Reading a nanobody interface on a phage XkdN-like protein

The target is a phage XkdN-like protein from Eubacteriales, and the sequence shown may be only one of its domains: MEENRLPYETLKIGDTEYKLKISASSAIEIEKKTGKSLVAGMADFDKLETVTLYLWGALNRFQANIDVRKAQEIYDDYIDAGGDLSDMAEILFKTLTVSGFFKRQQAEKLLALAEKAESGAVQES
The starting binder is a nanobody, a single antibody domain that binds through three loops, CDR1 to CDR3: DVQLQASGGGSVQAGGSLRLSCVASQNIGFFYSVGWYRQVPGSQRERVALIVYSLIDYAGSVEGRFTISRDNAKNSIYLQMNNLKPEDSAVYYCRATKRGSYWGQGTQVTVSS

Every structure and binding effect described here is a computed prediction, not a measurement. Residues are numbered sequentially along each chain.

The site on the target is mostly helical. Its greasy part includes Val39, Met42, Ala43, Phe93, Phe102, Ala107, Leu110, Leu111 and Ala114. Around this lie acids (Asp44, Asp46, Glu108, Glu115, Glu118) and a basic patch (Lys94, Lys103, Arg104). The starting nanobody has no reliably predicted placement on the target, so its contacts are unknown. Each mutant below is built on the incumbent, the best design so far, and compared with it.

What happens if Tyr32Phe+Leu50Asn is made in the starting design? Tyr32 is in CDR1 and Leu50 in CDR2, and the target residues they touch are unknown. The first substitution removes a hydroxyl; the second swaps a greasy side chain for a polar one. Predicted affinity is about unchanged, so the incumbent stays. The mutant's placement is unreliable too, and no contact explains the result.

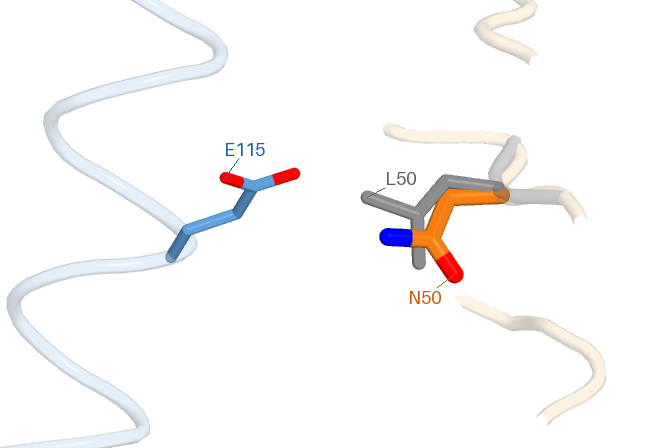
Close-up of Leu50Asn near target residue Glu115, with the old side chain gray, the new one orange and the target's residue blue. In every panel, a dashed line is a polar contact in that particular model; some don't hold up in repeat predictions, and the text doesn't count them.

Now consider Tyr53Asp+Arg99Lys, in CDR2 and CDR3. Tyr53 is a large aromatic residue and Arg99 a positively charged one, again with unknown contacts. Does the pair help? It is predicted to destabilize the complex, and the incumbent is kept. No dependable contacts appear. Adding a negative charge beside a site rich in acids may be part of the problem, but the two substitutions were not separated.

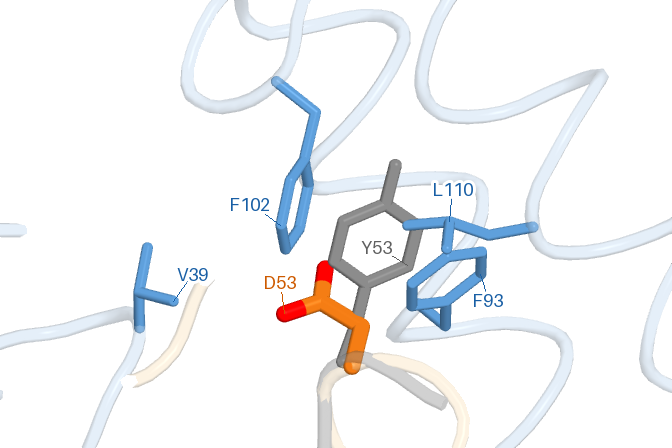
Close-up of Tyr53Asp with target residues Val39, Phe93, Phe102 and Leu110.

Can CDR1 be reshaped with Phe30Leu+Ser33Trp? One aromatic side chain shrinks while a tiny polar one becomes the bulkiest of all; what either old residue touched cannot be said. Predicted affinity falls, and neither substitution is carried forward. Without a trustworthy placement, the cause stays open.

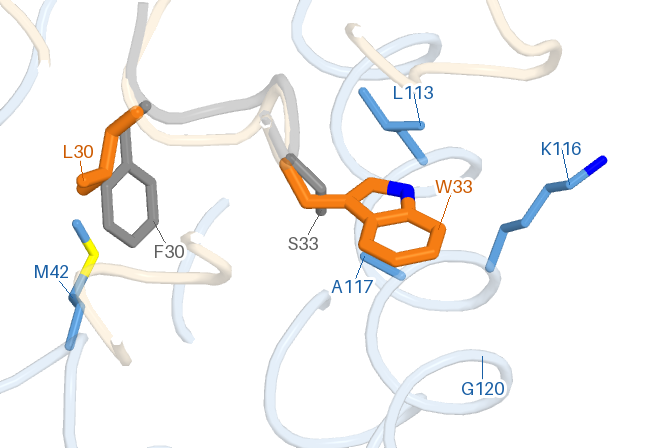
Close-up of Phe30Leu and Ser33Trp with target residues Met42, Leu113, Lys116, Ala117 and Gly120.

What if Phe30Leu is joined instead by Arg95Lys, at the start of CDR3? The lysine keeps the positive charge of the arginine it replaces, and the contacts of both old residues are unresolved. The complex is predicted to be neither stabilized nor destabilized to any clear degree, and the incumbent remains. The retained charge may be why the change at 95 is tolerated, though no contacts are available to confirm it.

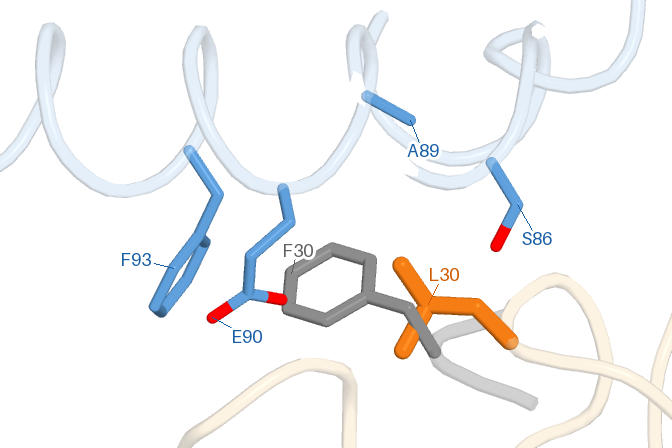
Close-up of Phe30Leu with target residues Ser86, Ala89, Glu90 and Phe93.

Does Leu50Met+Tyr102Thr do any better? Methionine is greasy like leucine but more flexible; threonine at 102, late in CDR3, gives up an aromatic ring. Neither old residue has a known partner. Predicted affinity holds roughly level, so the incumbent is unchanged. The model offers no contacts with which to account for this.

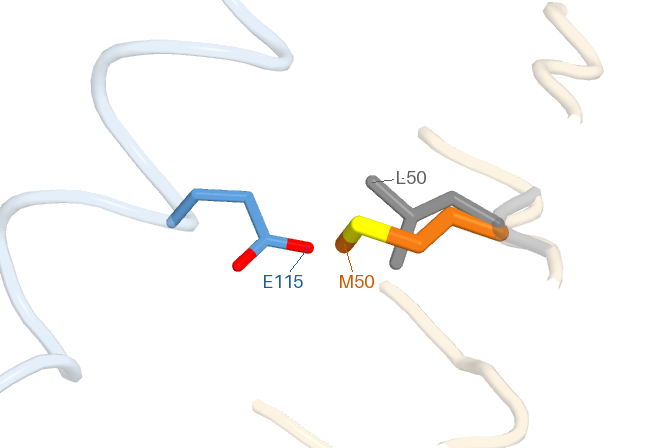
Close-up of Leu50Met near target residue Glu115.

How much do the two neighboring basic residues of CDR3 matter? Lys98Ser+Arg99Gly removes both positive charges, though what those side chains touched is still unknown. The mutant is predicted to destabilize the complex and is set aside. Losing positive charge opposite an acid-rich site is a plausible reason, but the mutant's placement is too uncertain to show it.

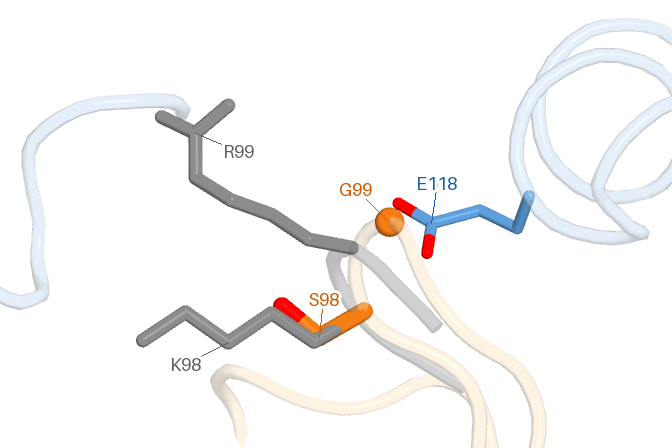
Close-up of Arg99Gly and Lys98Ser with target residue Glu118.

What about two CDR1 substitutions together, Phe30Leu+Tyr32Phe? Both have appeared before with other partners, and the old contacts remain unknown. This time predicted affinity rises, and the mutant becomes the incumbent. Leu30 makes slight contact with the target's Asp46, while Phe32 lies against Ala43 and Ala114. Dropping the tyrosine's hydroxyl probably suits these small, nonpolar neighbors, although Tyr32Phe brought no gain beside Leu50Asn, so the credit cannot be assigned.

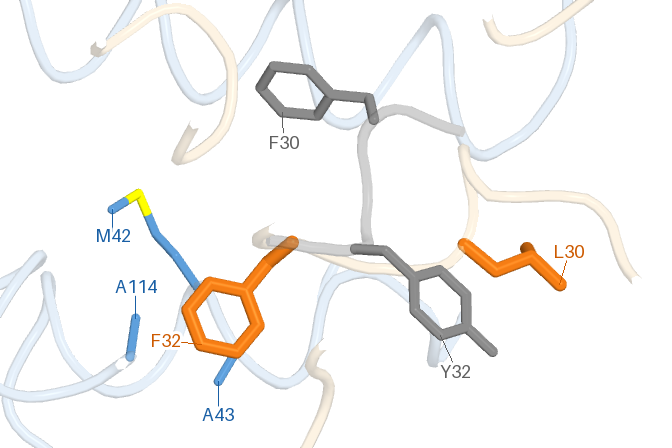
Close-up of Phe30Leu and Tyr32Phe with target residues Met42, Ala43 and Ala114.

The incumbent's contacts can now be read. In CDR2, Leu50 and Asp57 both touch the target's Leu111, and Leu55 touches Ala107. What does Leu50Asn+Leu55His+Asp57Ile do? It is predicted to stabilize the complex by a large margin, and all three substitutions are carried forward. Asn50 stays against Leu111. His55 spreads over Phe102, Lys103, Arg104 and Ala107, and Ile57 rests on Ala107 and Glu108. A salt bridge from Arg99 to Asp44 is lost. The broader contact of His55 likely contributes, but the three changes came as a set.

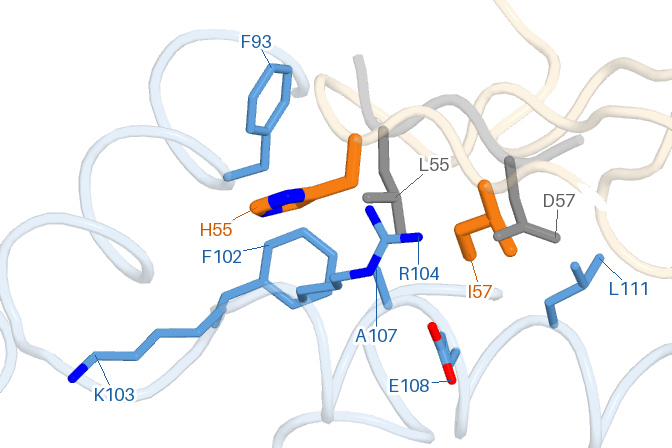
Close-up of Leu55His and Asp57Ile with target residues Phe93, Phe102, Lys103, Arg104, Ala107, Glu108 and Leu111.

Could more aromatic residues help? The mutant is Ser33Trp+Arg95Tyr+Thr97Tyr. In the incumbent, Ser33 just reaches Leu111 and Thr97 just reaches Ala114, while Arg95 forms salt bridges with Glu115 and Glu118. Predicted affinity falls, and the incumbent stands. Trp33 does gain contact with Leu111, Ala114 and Glu115, but Tyr95 only grazes Glu118 and Tyr97 has no lasting contact. The lost salt bridges are the likeliest cost, since tyrosine carries no positive charge.

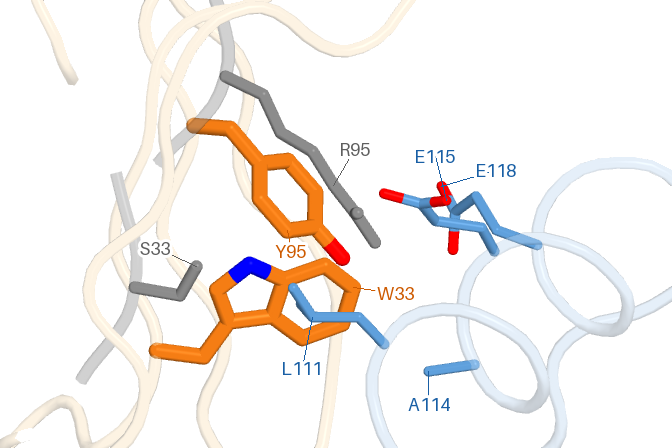
Close-up of Arg95Tyr and Ser33Trp with target residues Leu111, Ala114, Glu115 and Glu118.

What follows from Val52Leu+His55Glu in CDR2? Val52 sits against Ala107 and Leu111; His55 covers Phe102, Lys103, Arg104 and Ala107. The pair is predicted to destabilize the complex strongly, so neither is kept. Leu52 now meets Phe102 and Ala107 but not Leu111, and Glu55 touches only Arg104. The shrunken contact at 55 probably matters, even with a basic residue nearby to attract the glutamate.

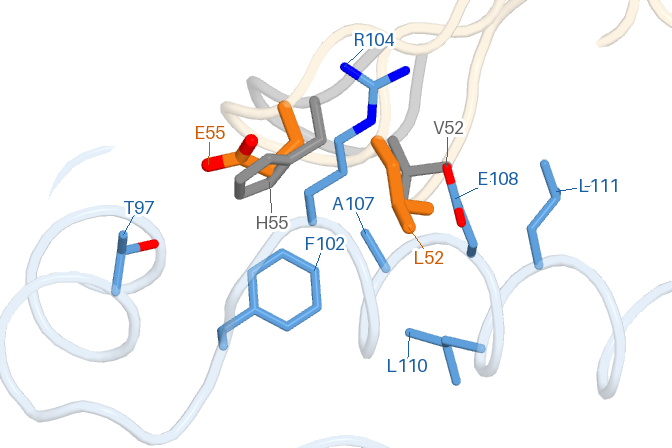
Close-up of His55Glu and Val52Leu with target residues Thr97, Phe102, Arg104, Ala107, Glu108, Leu110 and Leu111.

Back in CDR3, Lys98 lightly touches Ala43 and Asp46, and Ser101 hydrogen-bonds to Glu118. What does Lys98Asp+Ser101Thr do? Predicted affinity falls sharply, and the incumbent is retained. The mutant no longer has a dependable placement, so its new contacts are unknown. Reversing the charge at 98 would set acid against the target's Asp46, a likely source of trouble, though Ser101Thr may share the blame.

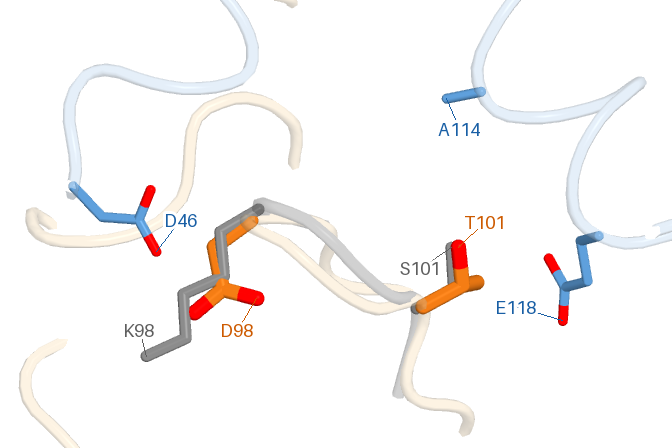
Close-up of Lys98Asp and Ser101Thr with target residues Asp46, Ala114 and Glu118.

Is a larger CDR1 side chain worth having if CDR2 turns acidic again? In Leu30Phe+Ile57Asp, the old Leu30 rests on Ser86, and the old Ile57 on Ala107 and Glu108. The mutant is predicted to destabilize the complex and is not adopted. Phe30 actually gains neighbors, touching Phe45, Asp46, Leu85 and Ser86. Asp57 touches Leu111 but also lies near Glu108, and repulsion between these two negative charges is the probable penalty.

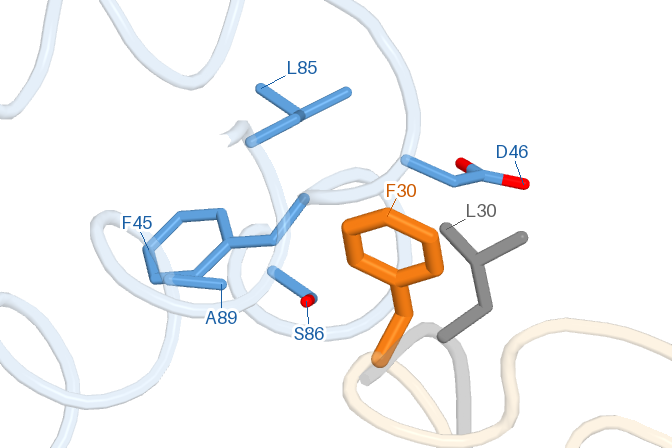
Close-up of Leu30Phe with target residues Phe45, Asp46, Leu85, Ser86 and Ala89.

How do Val52Trp+Arg99Gly fare? The valine fits against Ala107 and Leu111, while Arg99 touches Asp46 and Lys47 and forms a salt bridge with Asp46. The complex is predicted to be greatly destabilized, and both substitutions are dropped. The mutant has no trustworthy placement. Glycine cannot replace the arginine's salt bridge, which may explain part of the loss; the much larger tryptophan could equally be at fault.

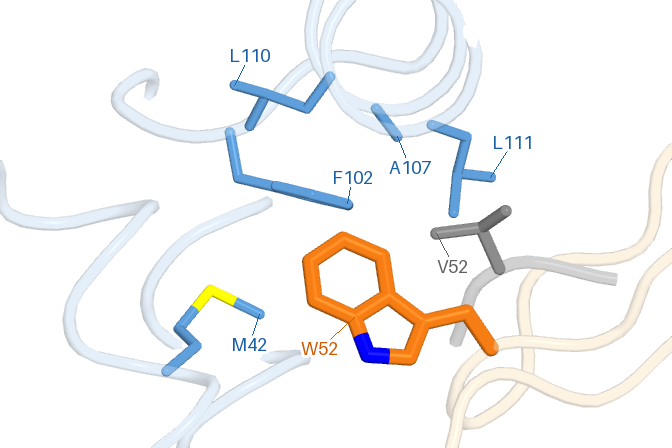
Close-up of Val52Trp with target residues Met42, Phe102, Ala107, Leu110 and Leu111.

Can three greasy positions take other nonpolar residues, as in Leu30Ile+Phe32Val+Ile57Pro? Leu30 touches Ser86, Phe32 meets Ala43, Leu110 and Ala114, and Ile57 rests on Ala107 and Glu108. Predicted affinity drops a long way, leaving the incumbent in place. Ile30 touches Asp46 and Ser86, and Val32 keeps all three of its predecessor's neighbors, but Pro57 has no lasting contact. That lost contact is the clearest suspect, though not an isolated one.

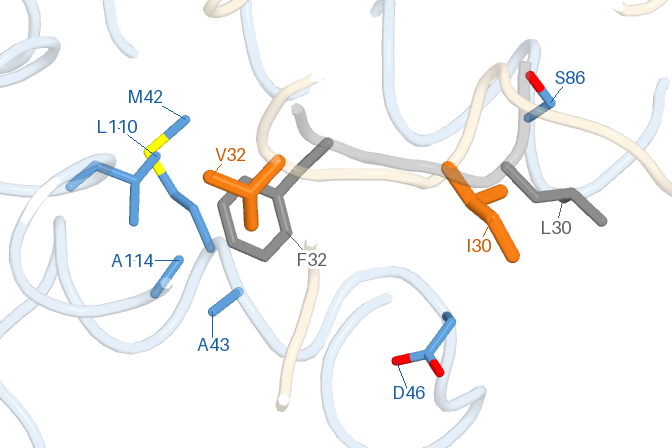
Close-up of Phe32Val and Leu30Ile with target residues Met42, Ala43, Asp46, Ser86, Leu110 and Ala114.

What if CDR2 receives Asn50Met+His55Ser? Asn50 lies against Leu111, and His55 still spans Phe102, Lys103, Arg104 and Ala107. The mutant is predicted to be far less stable in complex, and the incumbent holds. Met50 keeps its place on Leu111, whereas Ser55 reaches only Arg104. Serine is probably too small to cover what histidine covered.

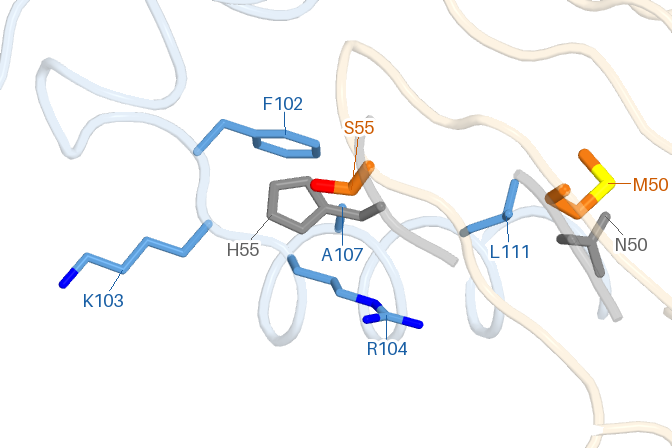
Close-up of His55Ser and Asn50Met with target residues Phe102, Lys103, Arg104, Ala107 and Leu111.

Would a bigger aromatic residue serve at 55? Here it comes as Asn50Leu+His55Tyr+Tyr58Glu. The old Asn50 contacts Leu111, His55 has its broad contact from Phe102 to Ala107, and Tyr58 only brushes Arg104. A large fall in affinity is predicted, and nothing is carried forward. The mutant's placement cannot be relied on, so the contacts do not show which of the three substitutions does the harm.

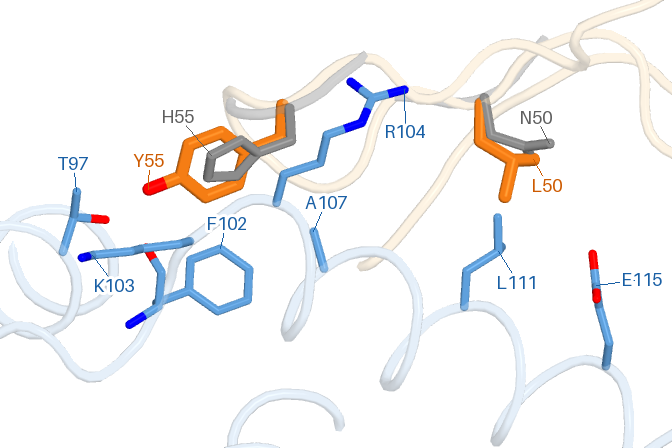
Close-up of His55Tyr and Asn50Leu with target residues Thr97, Phe102, Lys103, Arg104, Ala107, Leu111 and Glu115.

Finally, does tryptophan in CDR1 deserve another look, as Ser33Trp+Gly100Arg? Ser33 makes only light contact with Leu111, and Gly100, in CDR3, has no lasting contact. Predicted affinity rises, and this mutant replaces the incumbent. Trp33 settles against Leu110, Leu111 and Ala114, while Arg100 finds no lasting partner. Phe32 gives up Ala43, Leu110 and Ala114. The large aromatic surface of Trp33 on greasy neighbors likely helps, but the role of Arg100 is unresolved.

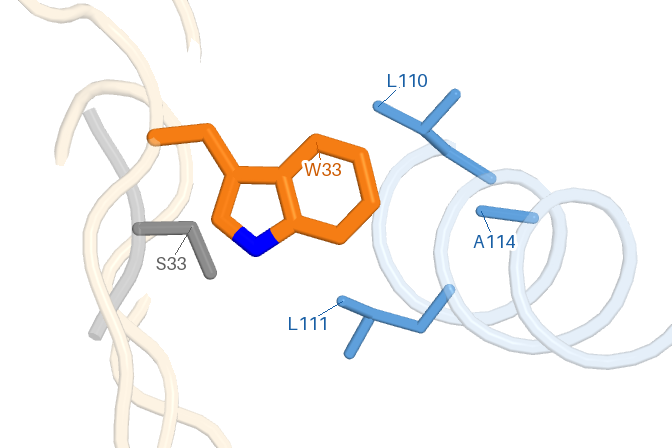
Close-up of Ser33Trp with target residues Leu110, Leu111 and Ala114.

That last mutant is the overall best, predicted to bind far better than the starting design, with a confidently modelled interface: DVQLQASGGGSVQAGGSLRLSCVASQNIGLFFWVGWYRQVPGSQRERVANIVYSHIIYAGSVEGRFTISRDNAKNSIYLQMNNLKPEDSAVYYCRATKRRSYWGQGTQVTVSS

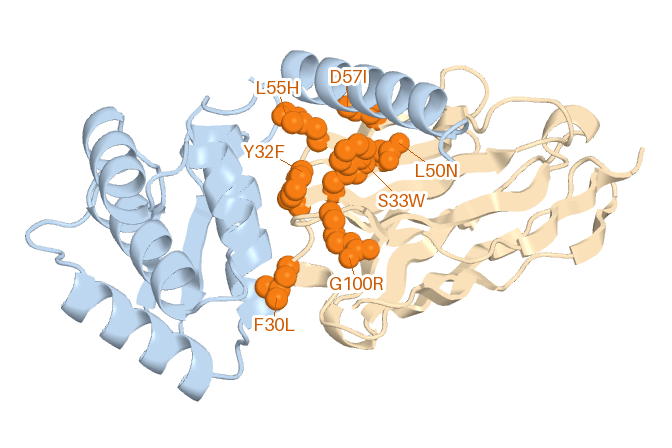
The whole final complex, with the target pale blue, the binder pale orange and the side chains that differ from the start shown as orange spheres.

What does this target want from a binder? The predictions favor a greasy center framed by positive charge. In CDR1, Leu30 touches Phe45, Asp46 and Leu85, Phe32 meets Phe93, and Trp33 covers Leu110, Leu111 and Ala114. Trp33 depends on its company, since it also appeared in two mutants that lost.

In CDR2, Val52 and Ile57 call for compact, nonpolar side chains, and Tyr53 spans several greasy residues. Leucine or tryptophan at 52, aspartate or proline at 57, and aspartate at 53 all came in losing mutants. His55 lies over Phe102, Lys103, Arg104 and Ala107, and glutamate, serine and tyrosine there each accompanied a large loss. Asn50 sits well on Leu111, but its own value is unclear.

Around the center, the predictions favor basic side chains facing the target's acids: Arg47 with Glu115, Arg95 with Glu118, Lys98 with Asp46, and Arg99 with Asp44 and Asp46. Lysine seems tolerable at 95, while removing or reversing charge at 95, 98 or 99 always accompanied a loss. The advice is to keep those charges, avoid placing acids near Asp46 or Glu108, and preserve the broad contact at 55. Because most substitutions were tried in groups, testing them singly would be the natural check.